The target was the DUF4145 domain-containing protein from a candidate division SR1 bacterium.

Target sequence: MPHTDMSESVKKIYNEARDIAGKSPRAAAALLRLALEKLTEELGETEGALNTRIGNLKKKGLPERAIQALDIVRITANEGASHLRQIDLTGSDNAEIVNQLFFLLNFIVEHVITVNNQLDAMYANLPPDKKQGIVDRDKQS

Starting minibinder sequence: SKEEAEALQAKILRHLVREKLGDDDDIDDDDLEEEARESLSDEDKEKLDSEFEAGDFDGMTDVLRDAAEAFVKARQ

Folding the sequences together gives this model.
């Protein structure tokens, strides 16, 4: 199941990858790499290779576990396509690898989008005088 | 396989083309995928097949982005 906070564009690619994963794990992995590219664009990284985009997201302060998940998907989807070809004889290993990629995409959305949205909502609901106190604490005067 | 590569090319190309056309274009996704598949030159298909077999999905996406741009331009 694609994460509910996944954009419609990313969900569409995710669902098509899920639909073909049984027939072609390699094609599913390639589509999940495309989904990752779209996701990094939505996070503000629109140019450059995925490796560079992920490095920039790290500099912007994304959680370390989310960065690790992004790198696992980036590397595994490309190497997994080659490994999936070589290990087609075992089938079940290919399916598990692809299932891990689906899990990691959902993990990234949860920890980068969902958690931030939840925290933003909770912070916005704080009493205004308490929020002003935070602003006052953080001022340099 | 070659069948896998061709199916993947069509799906990626359709996503890239739909991104450029937007929701305002009323062409069905299945029809769009078929039209996009037929728009690829034999030269592009051979390059994409080679890139698929090598696992070079970045290279495939670069070729397909150029093809998507050409497809959308021709559709005007």
């Amino acid at each position: 199941m694609p994460h509910t906070d996944m954009s419609e564009s990313v969900k569409k690619i995710y669902n098509e990858a899920r639909d073909i994963a049984g027939k072609s794990p390699r094609a599913a992995a390639a589509l999940l790499r495309l989904a990752l590219e779209k996701l990094t664009e939505e996070l503000g990284e629109t140019e450059g290779a995925l490796n560079t985009r992920i490095g920039n997201l790290k500099k912007k302060g994304l959680p370390e576990r989310a960065i690790q998940a992004l790198d696992i998907v980036r590397i595994t989807a490309n190497e997994g396509a080659s490994h999936l070809r070589q290990i087609d004889l075992t089938g079940s290993d290919n399916a598990e690898i692809v299932n891990q990629l689906f899990f990691l995409l959902n993990f990234i959305v949860e920890h980068v989008i969902t958690v931030n949205n939840q925290l933003d909502a909770m912070y916005a609901n704080l009493p205004p005088d308490k929020k002003q106190g935070i602003v006052d604490r953080d001022k340099q005067s | 396989s070659k069948e896998e590569a061709e199916a993947l090319q069509a799906k990626i190309l359709r996503h890239l083309v739909r991104e450029k056309l937007g929701d305002d274009d009323d062409i069905d996704d299945d029809d769009l995928e078929e039209e996009a598949r037929e728009s690829l030159s034999d030269e592009d298909k051979e390059k994409l097949d080679s890139e698929f077999e090598a696992g070079d999905f970045d290279g495939m996406t670069d070729v397909l982005r150029d093809a998507a741009e050409a497809f959308v331009k021709a559709r005007q």

All structures and binding outcomes below were computational predictions, and none was measured.

## Variant 1: R14→K

R14, in the binder's first helix, formed a salt bridge with target E16 and lay near the like charge of target K12. With R14→K, predicted association was on par with the starting design, which remained the current lead. Lysine kept the bridge and no longer sat close to K12, suggesting that either positive side chain could serve.

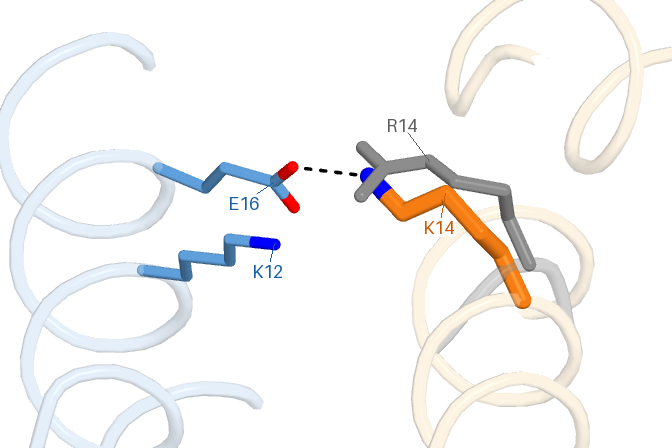
R14→K beside target K12 and E16, with the old side chain gray, the new one orange and target residues blue, as in all the close-ups. Only one of the repeated predictions is pictured each time, with dashes for its possible hydrogen bonds; some don't hold up in repeat predictions, and the text doesn't count them.

## Variant 2: V17→A/A67→N

Neither V17 in helix 1 nor A67 in helix 4 had a steady target contact. Together the replacements strengthened predicted binding, and the variant became the current lead. The new residues also stayed off the target, although binder F57 gained packing against target R26. The effect may have been indirect, and neither replacement could be credited alone.

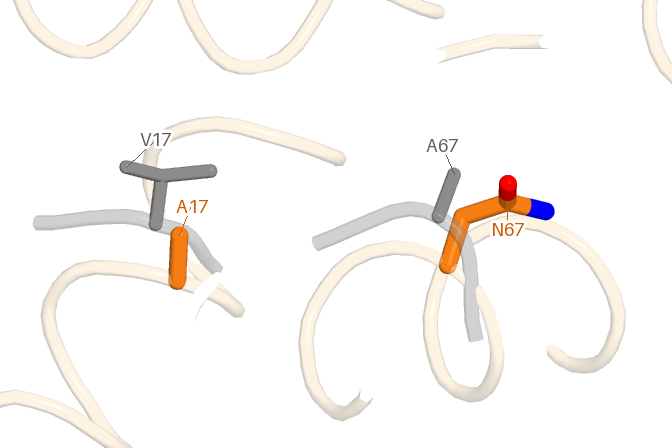
V17→A/A67→N, with no target residue close enough to be drawn.

## Variant 3: K11→M/D26→P

K11 in helix 1 packed against target L31, while the binder's loop residue D26 had no steady contact. The variant showed essentially no change in predicted affinity and was not kept. Methionine reached target I20 as well as L31, and proline stayed off the target, so the added hydrophobic contact brought no evident benefit in this pairing.

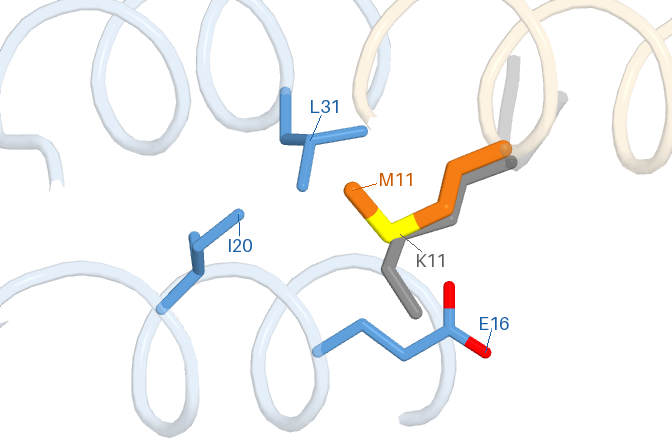
K11→M with target E16, I20 and L31.

## Variant 4: L8→A

L8 in helix 1 rested on target A27, A30 and L31. When alanine took its place, predicted affinity rose sharply, making this the current lead. A8 itself touched only A27, but binder I12 now reached target A30, binder F52 reached A27, and binder E53 formed a backbone hydrogen bond with target R26. Leucine had probably propped the surfaces apart, since the target's alanines offered little recess for a large side chain.

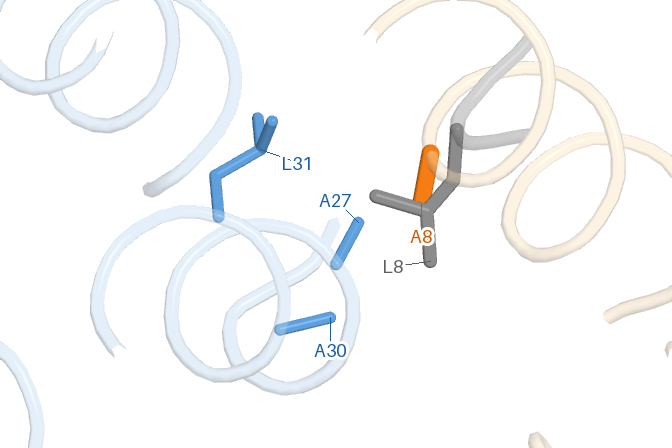
L8→A with target A27, A30 and L31.

## Variant 5: H15→R

H15 in helix 1 packed against target K12, I13 and L34 and hydrogen-bonded to target E16. With H15→R, predicted association was strongly disfavored relative to the current lead. Arginine kept the packing partners and formed a salt bridge with E16, but binder D29 lost its bridge to K12. Binder D58 gained packing on target R33 as binder F57 lost it. The site seemed to suit a compact ring better than a long, charged chain.

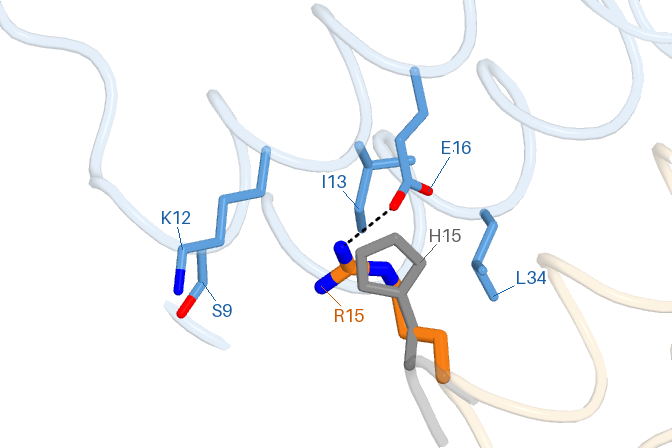
H15→R with target S9, K12, I13, E16 and L34.

## Variant 6: E4→I/L16→M

In helix 1, E4 packed against and hydrogen-bonded to target S24, while L16 only grazed target L34. The pair weakened predicted binding and was dropped. Isoleucine spread across target I20, K23 and S24 without the hydrogen bond, and methionine remained peripheral. Binder D58 also lost a hydrogen bond to target N78. The lost bonds may have outweighed the new packing, but the replacements' effects could not be separated.

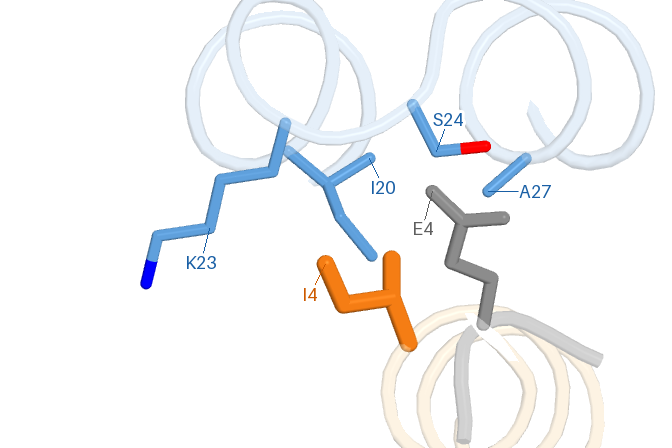
E4→I with target I20, K23, S24 and A27.

## Variant 7: E33→Q

E33 in the binder's second helix had no steady target contact. E33→Q left predicted affinity about the same, and the current lead stood. Glutamine made no contact either, consistent with a charge that mattered little to the interface.

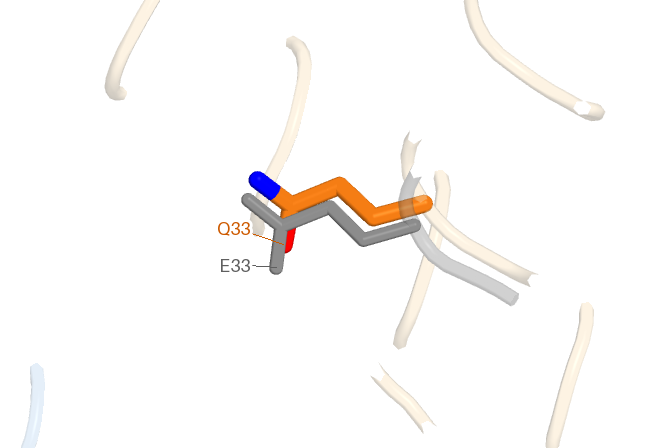
E33→Q, with no target residue near enough to show.

## Variant 8: L16→D/F52→M

Binder L16 lightly touched target L34, and F52 in helix 3 packed against target R26 and A27. With both replaced, predicted affinity fell steeply, and the variant was set aside. Aspartate still only grazed L34, while methionine merely brushed R26, A27 and A30. Losing the broad aromatic face was a plausible cause, though aspartate could also have destabilized helix 1.

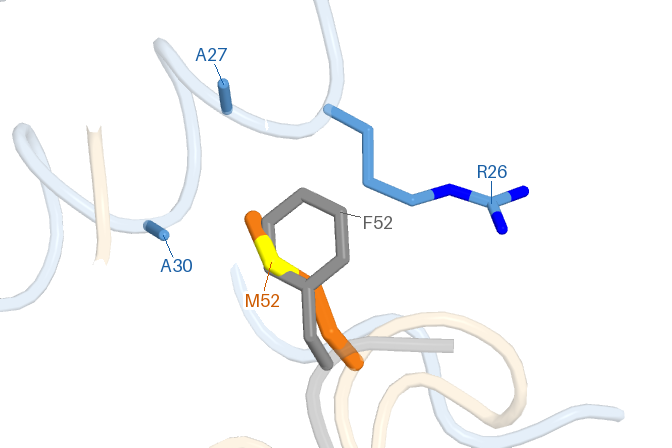
F52→M with target R26, A27 and A30.

## Variant 9: H15→K/F52→Y

Binder H15 lay against target K12, I13, E16 and L34, and binder F52 against target R26 and A27. Predicted association for this variant was far less favorable than for the current lead. No reliable arrangement of the complex emerged, so contacts could not explain the result. The earlier arginine result cast suspicion on lysine at 15, but tyrosine's added hydroxyl could not be cleared.

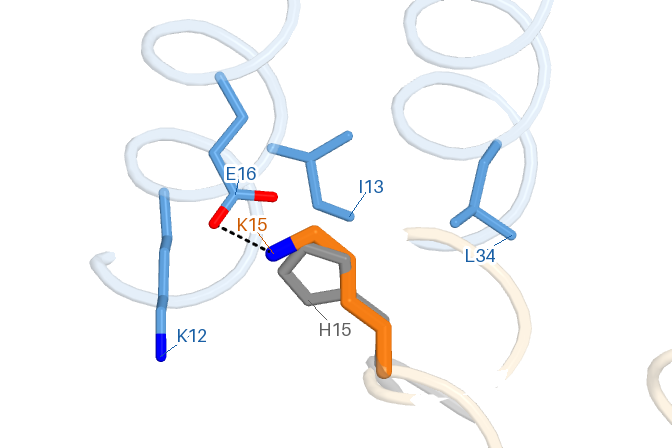
H15→K with target K12, I13, E16 and L34.

## Variant 10: G55→E/R65→M

The binder's loop residue G55 skimmed target N78 and A81. R65 in helix 4 formed a salt bridge with target E37, near the positive target residues R33 and R53. These replacements greatly weakened predicted binding and were discarded. The model could not place the binder with confidence. Methionine could not have kept the bridge, and glutamate may have strained or crowded the loop.

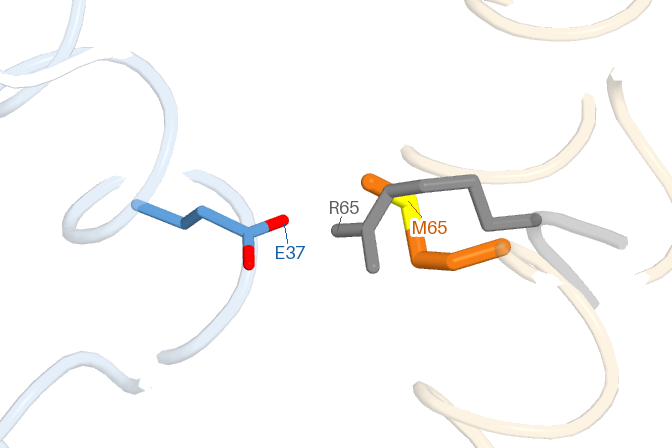
R65→M with target E37, the variant laid onto the earlier design's pose.

## Variant 11: I12→L/H15→K

Binder I12 packed against target A30 and L34, one helical turn from H15, which shared L34 and bonded to target E16. The variant showed a large loss in predicted affinity and was not kept. Again the binder's placement was uncertain. Lysine at 15 was common to this result and variant 9, making it the likelier cause and leaving leucine's effect unknown.

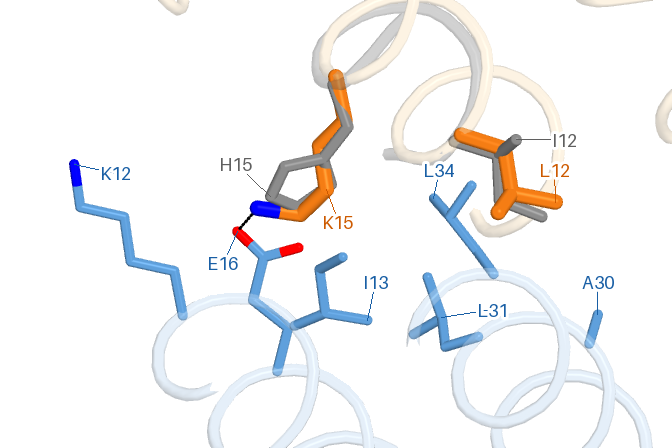
I12→L/H15→K with target K12, I13, E16, A30, L31 and L34.

## Variant 12: L16→Y/F57→A

Binder L16 was marginal to target L34, whereas F57 in helix 4 covered target R26, A29, A30, R33 and A77 and made a backbone hydrogen bond to N78. With these replacements, predicted affinity fell, and the current lead stayed. Tyrosine packed against target L34 and E37 and hydrogen-bonded to E37, and binder T61 gained a bond to R33. Alanine, however, retained only R33, and the hydrogen bonds from binder E53 to R26 and binder D58 to N78 disappeared. The new contacts apparently could not compensate for the missing ring.

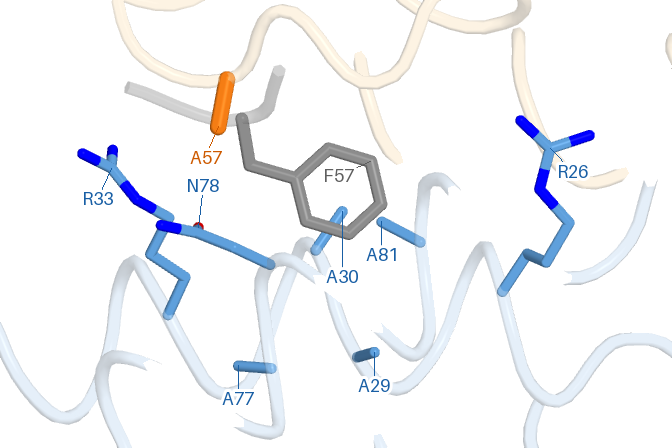
F57→A with target R26, A29, A30, R33, A77, N78 and A81.

## Variant 13: D29→S/F57→L

D29 in helix 2 formed a salt bridge with target K12, and binder F57 filled the patch around target A30 and A77. Predicted association was disfavored relative to the current lead, so neither replacement was kept. Serine made no steady contact. Leucine packed against target A30, R33, A77 and N78 but missed R26 and A29, and the same E53 and D58 hydrogen bonds vanished. This suggested that phenylalanine helped seat its neighbors, although the lost salt bridge may also have counted.

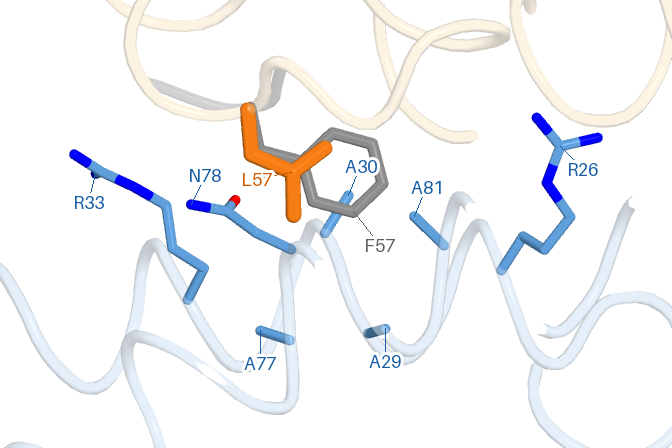
F57→L with target R26, A29, A30, R33, A77, N78 and A81.

## Variant 14: E4→W/R37→F

Binder E4 contacted target S24, while R37 in the binder's second helix had no steady partner. The pair strengthened predicted binding and was carried forward as the current lead. Tryptophan packed against target I20, K23 and S24, and F37 stayed off the target. Isoleucine had reached the same residues in variant 6 without a gain, so any benefit here probably depended on the broad ring. Neither was tested alone, and F37 may have contributed indirectly.

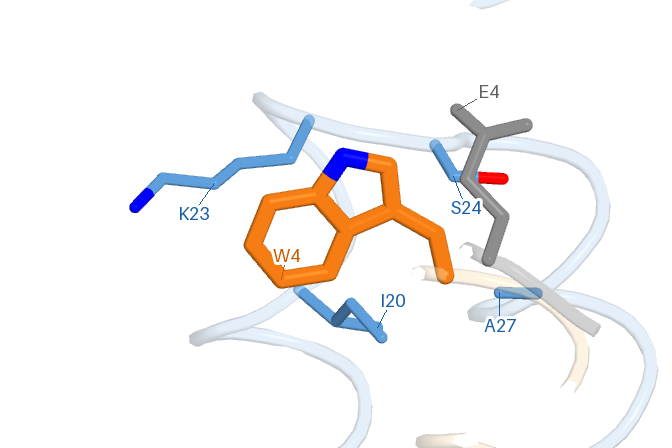
E4→W with target I20, K23, S24 and A27.

## Variant 15: H15→G/E19→Q

Binder H15 packed against target K12, I13 and L34 and bonded to E16. Farther along helix 1, E19 formed a salt bridge with target K38 near the like charge of target E41. The variant suffered a large loss in predicted affinity and was dropped. Glutamine traded the bridge for packing and a hydrogen bond with E41, while glycine had no steady contact. Target L31 shifted from binder A8 to binder I12. Glycine probably both emptied an important site and loosened the helix, though the lost bridge may have added to the cost.

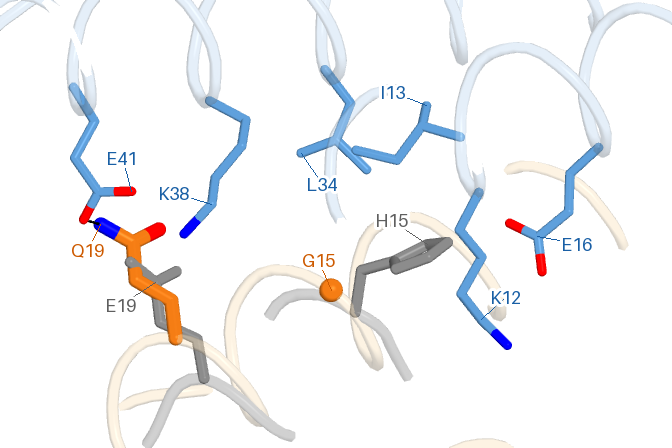
H15→G/E19→Q with target K12, I13, E16, L34, K38 and E41.

## Variant 16: R65→K

Binder R65 paired with target E37 and lay near target R33. With lysine in its place, predicted affinity held, and the current lead was unchanged. The salt bridge survived, while the nearby like charge became target R53. A positive charge within reach of E37 appeared sufficient.

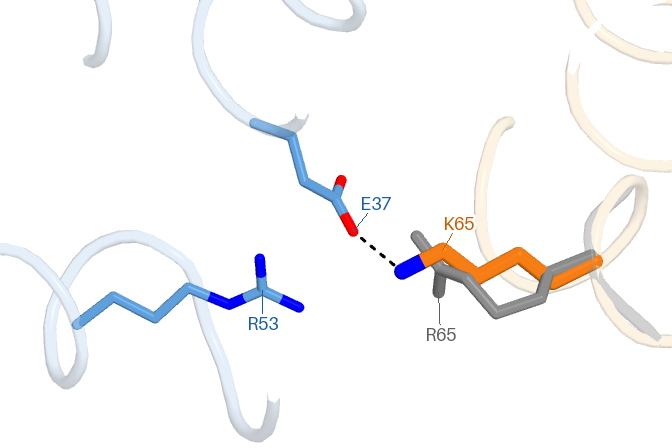
R65→K with target E37 and R53.

## Variant 17: W4→E/A8→L

Binder W4 lay across target I20, K23 and S24, and binder A8 touched target A27 and L31. With both starting residues restored, predicted association was strongly disfavored, and the current lead stood. Glutamate bonded to S24 again but did not reach I20 or K23. Leucine regained target A30, while binder K11, I12 and F52 lost packing on target E16, A30 and A27, respectively. This largely mirrored variant 4, supporting the idea that bulk at 8 held neighboring residues away.

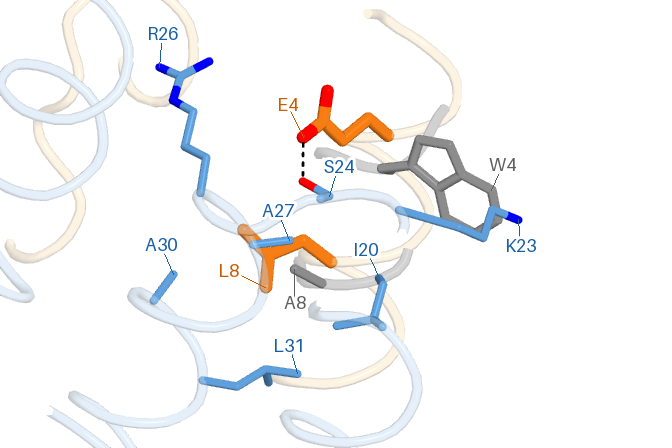
W4→E/A8→L with target I20, K23, S24, R26, A27, A30 and L31.

## Variant 18: D29→I/G55→N

Binder D29 paired with target K12, and binder G55 lightly touched target R26, N78 and A81. The replacements greatly weakened predicted binding and were not kept. The binder shifted on the target, and neither new residue made a steady contact. The missing bridge, a loop that needed glycine's small size or flexibility, or both could have been responsible.

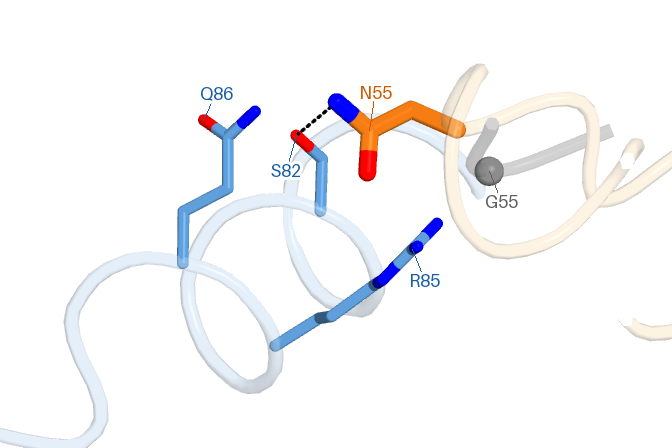
G55→N with target S82, R85 and Q86, the old binder laid onto the new pose.

## The final design

Variant 14 was the best overall, carrying E4→W/L8→A/V17→A/R37→F/A67→N. Its predicted binding was far better than that of the starting design, and its interface was modelled with confidence.

Final sequence: SKEWAEAAQAKILRHLAREKLGDDDDIDDDDLEEEAFESLSDEDKEKLDSEFEAGDFDGMTDVLRDNAEAFVKARQ

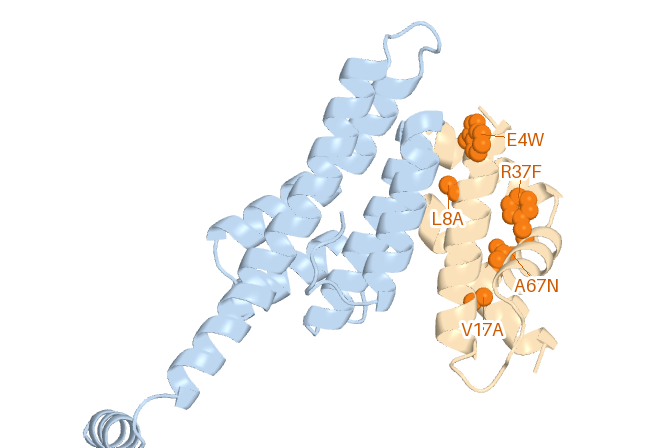
The whole final complex, with the target pale blue, the binder pale orange and side chains that differ from the start as orange spheres.

## What the predictions favored

The predictions favored close packing over the target's A27, A30, L31 and L34. Alanine at binder position 8 was the clearest single gain, apparently letting binder I12 and F52 settle onto this surface. Histidine was preferred at 15, against target K12, I13, E16 and L34, and every variant with arginine, lysine or glycine there fared far worse.

On evidence from paired replacements, the predictions also favored phenylalanine at binder 52, over target R26 and A27, and at 57, over target A29, A30, R33 and A77. Tryptophan was favored at 4, across target I20, K23 and S24, as was glycine at 55.

Around this core, binder positions 14 and 65 accepted either arginine or lysine opposite target E16 and E37. Binder E19, D29 and D58 paired with target K38, K12 and R33, respectively, though their individual worth was not isolated. The predictions argued against bulk at 8, replacing H15, shrinking the aromatic residues and adding a side chain at 55. Extra contacts made by a new residue were no guarantee of a gain, especially when its neighbors lost theirs.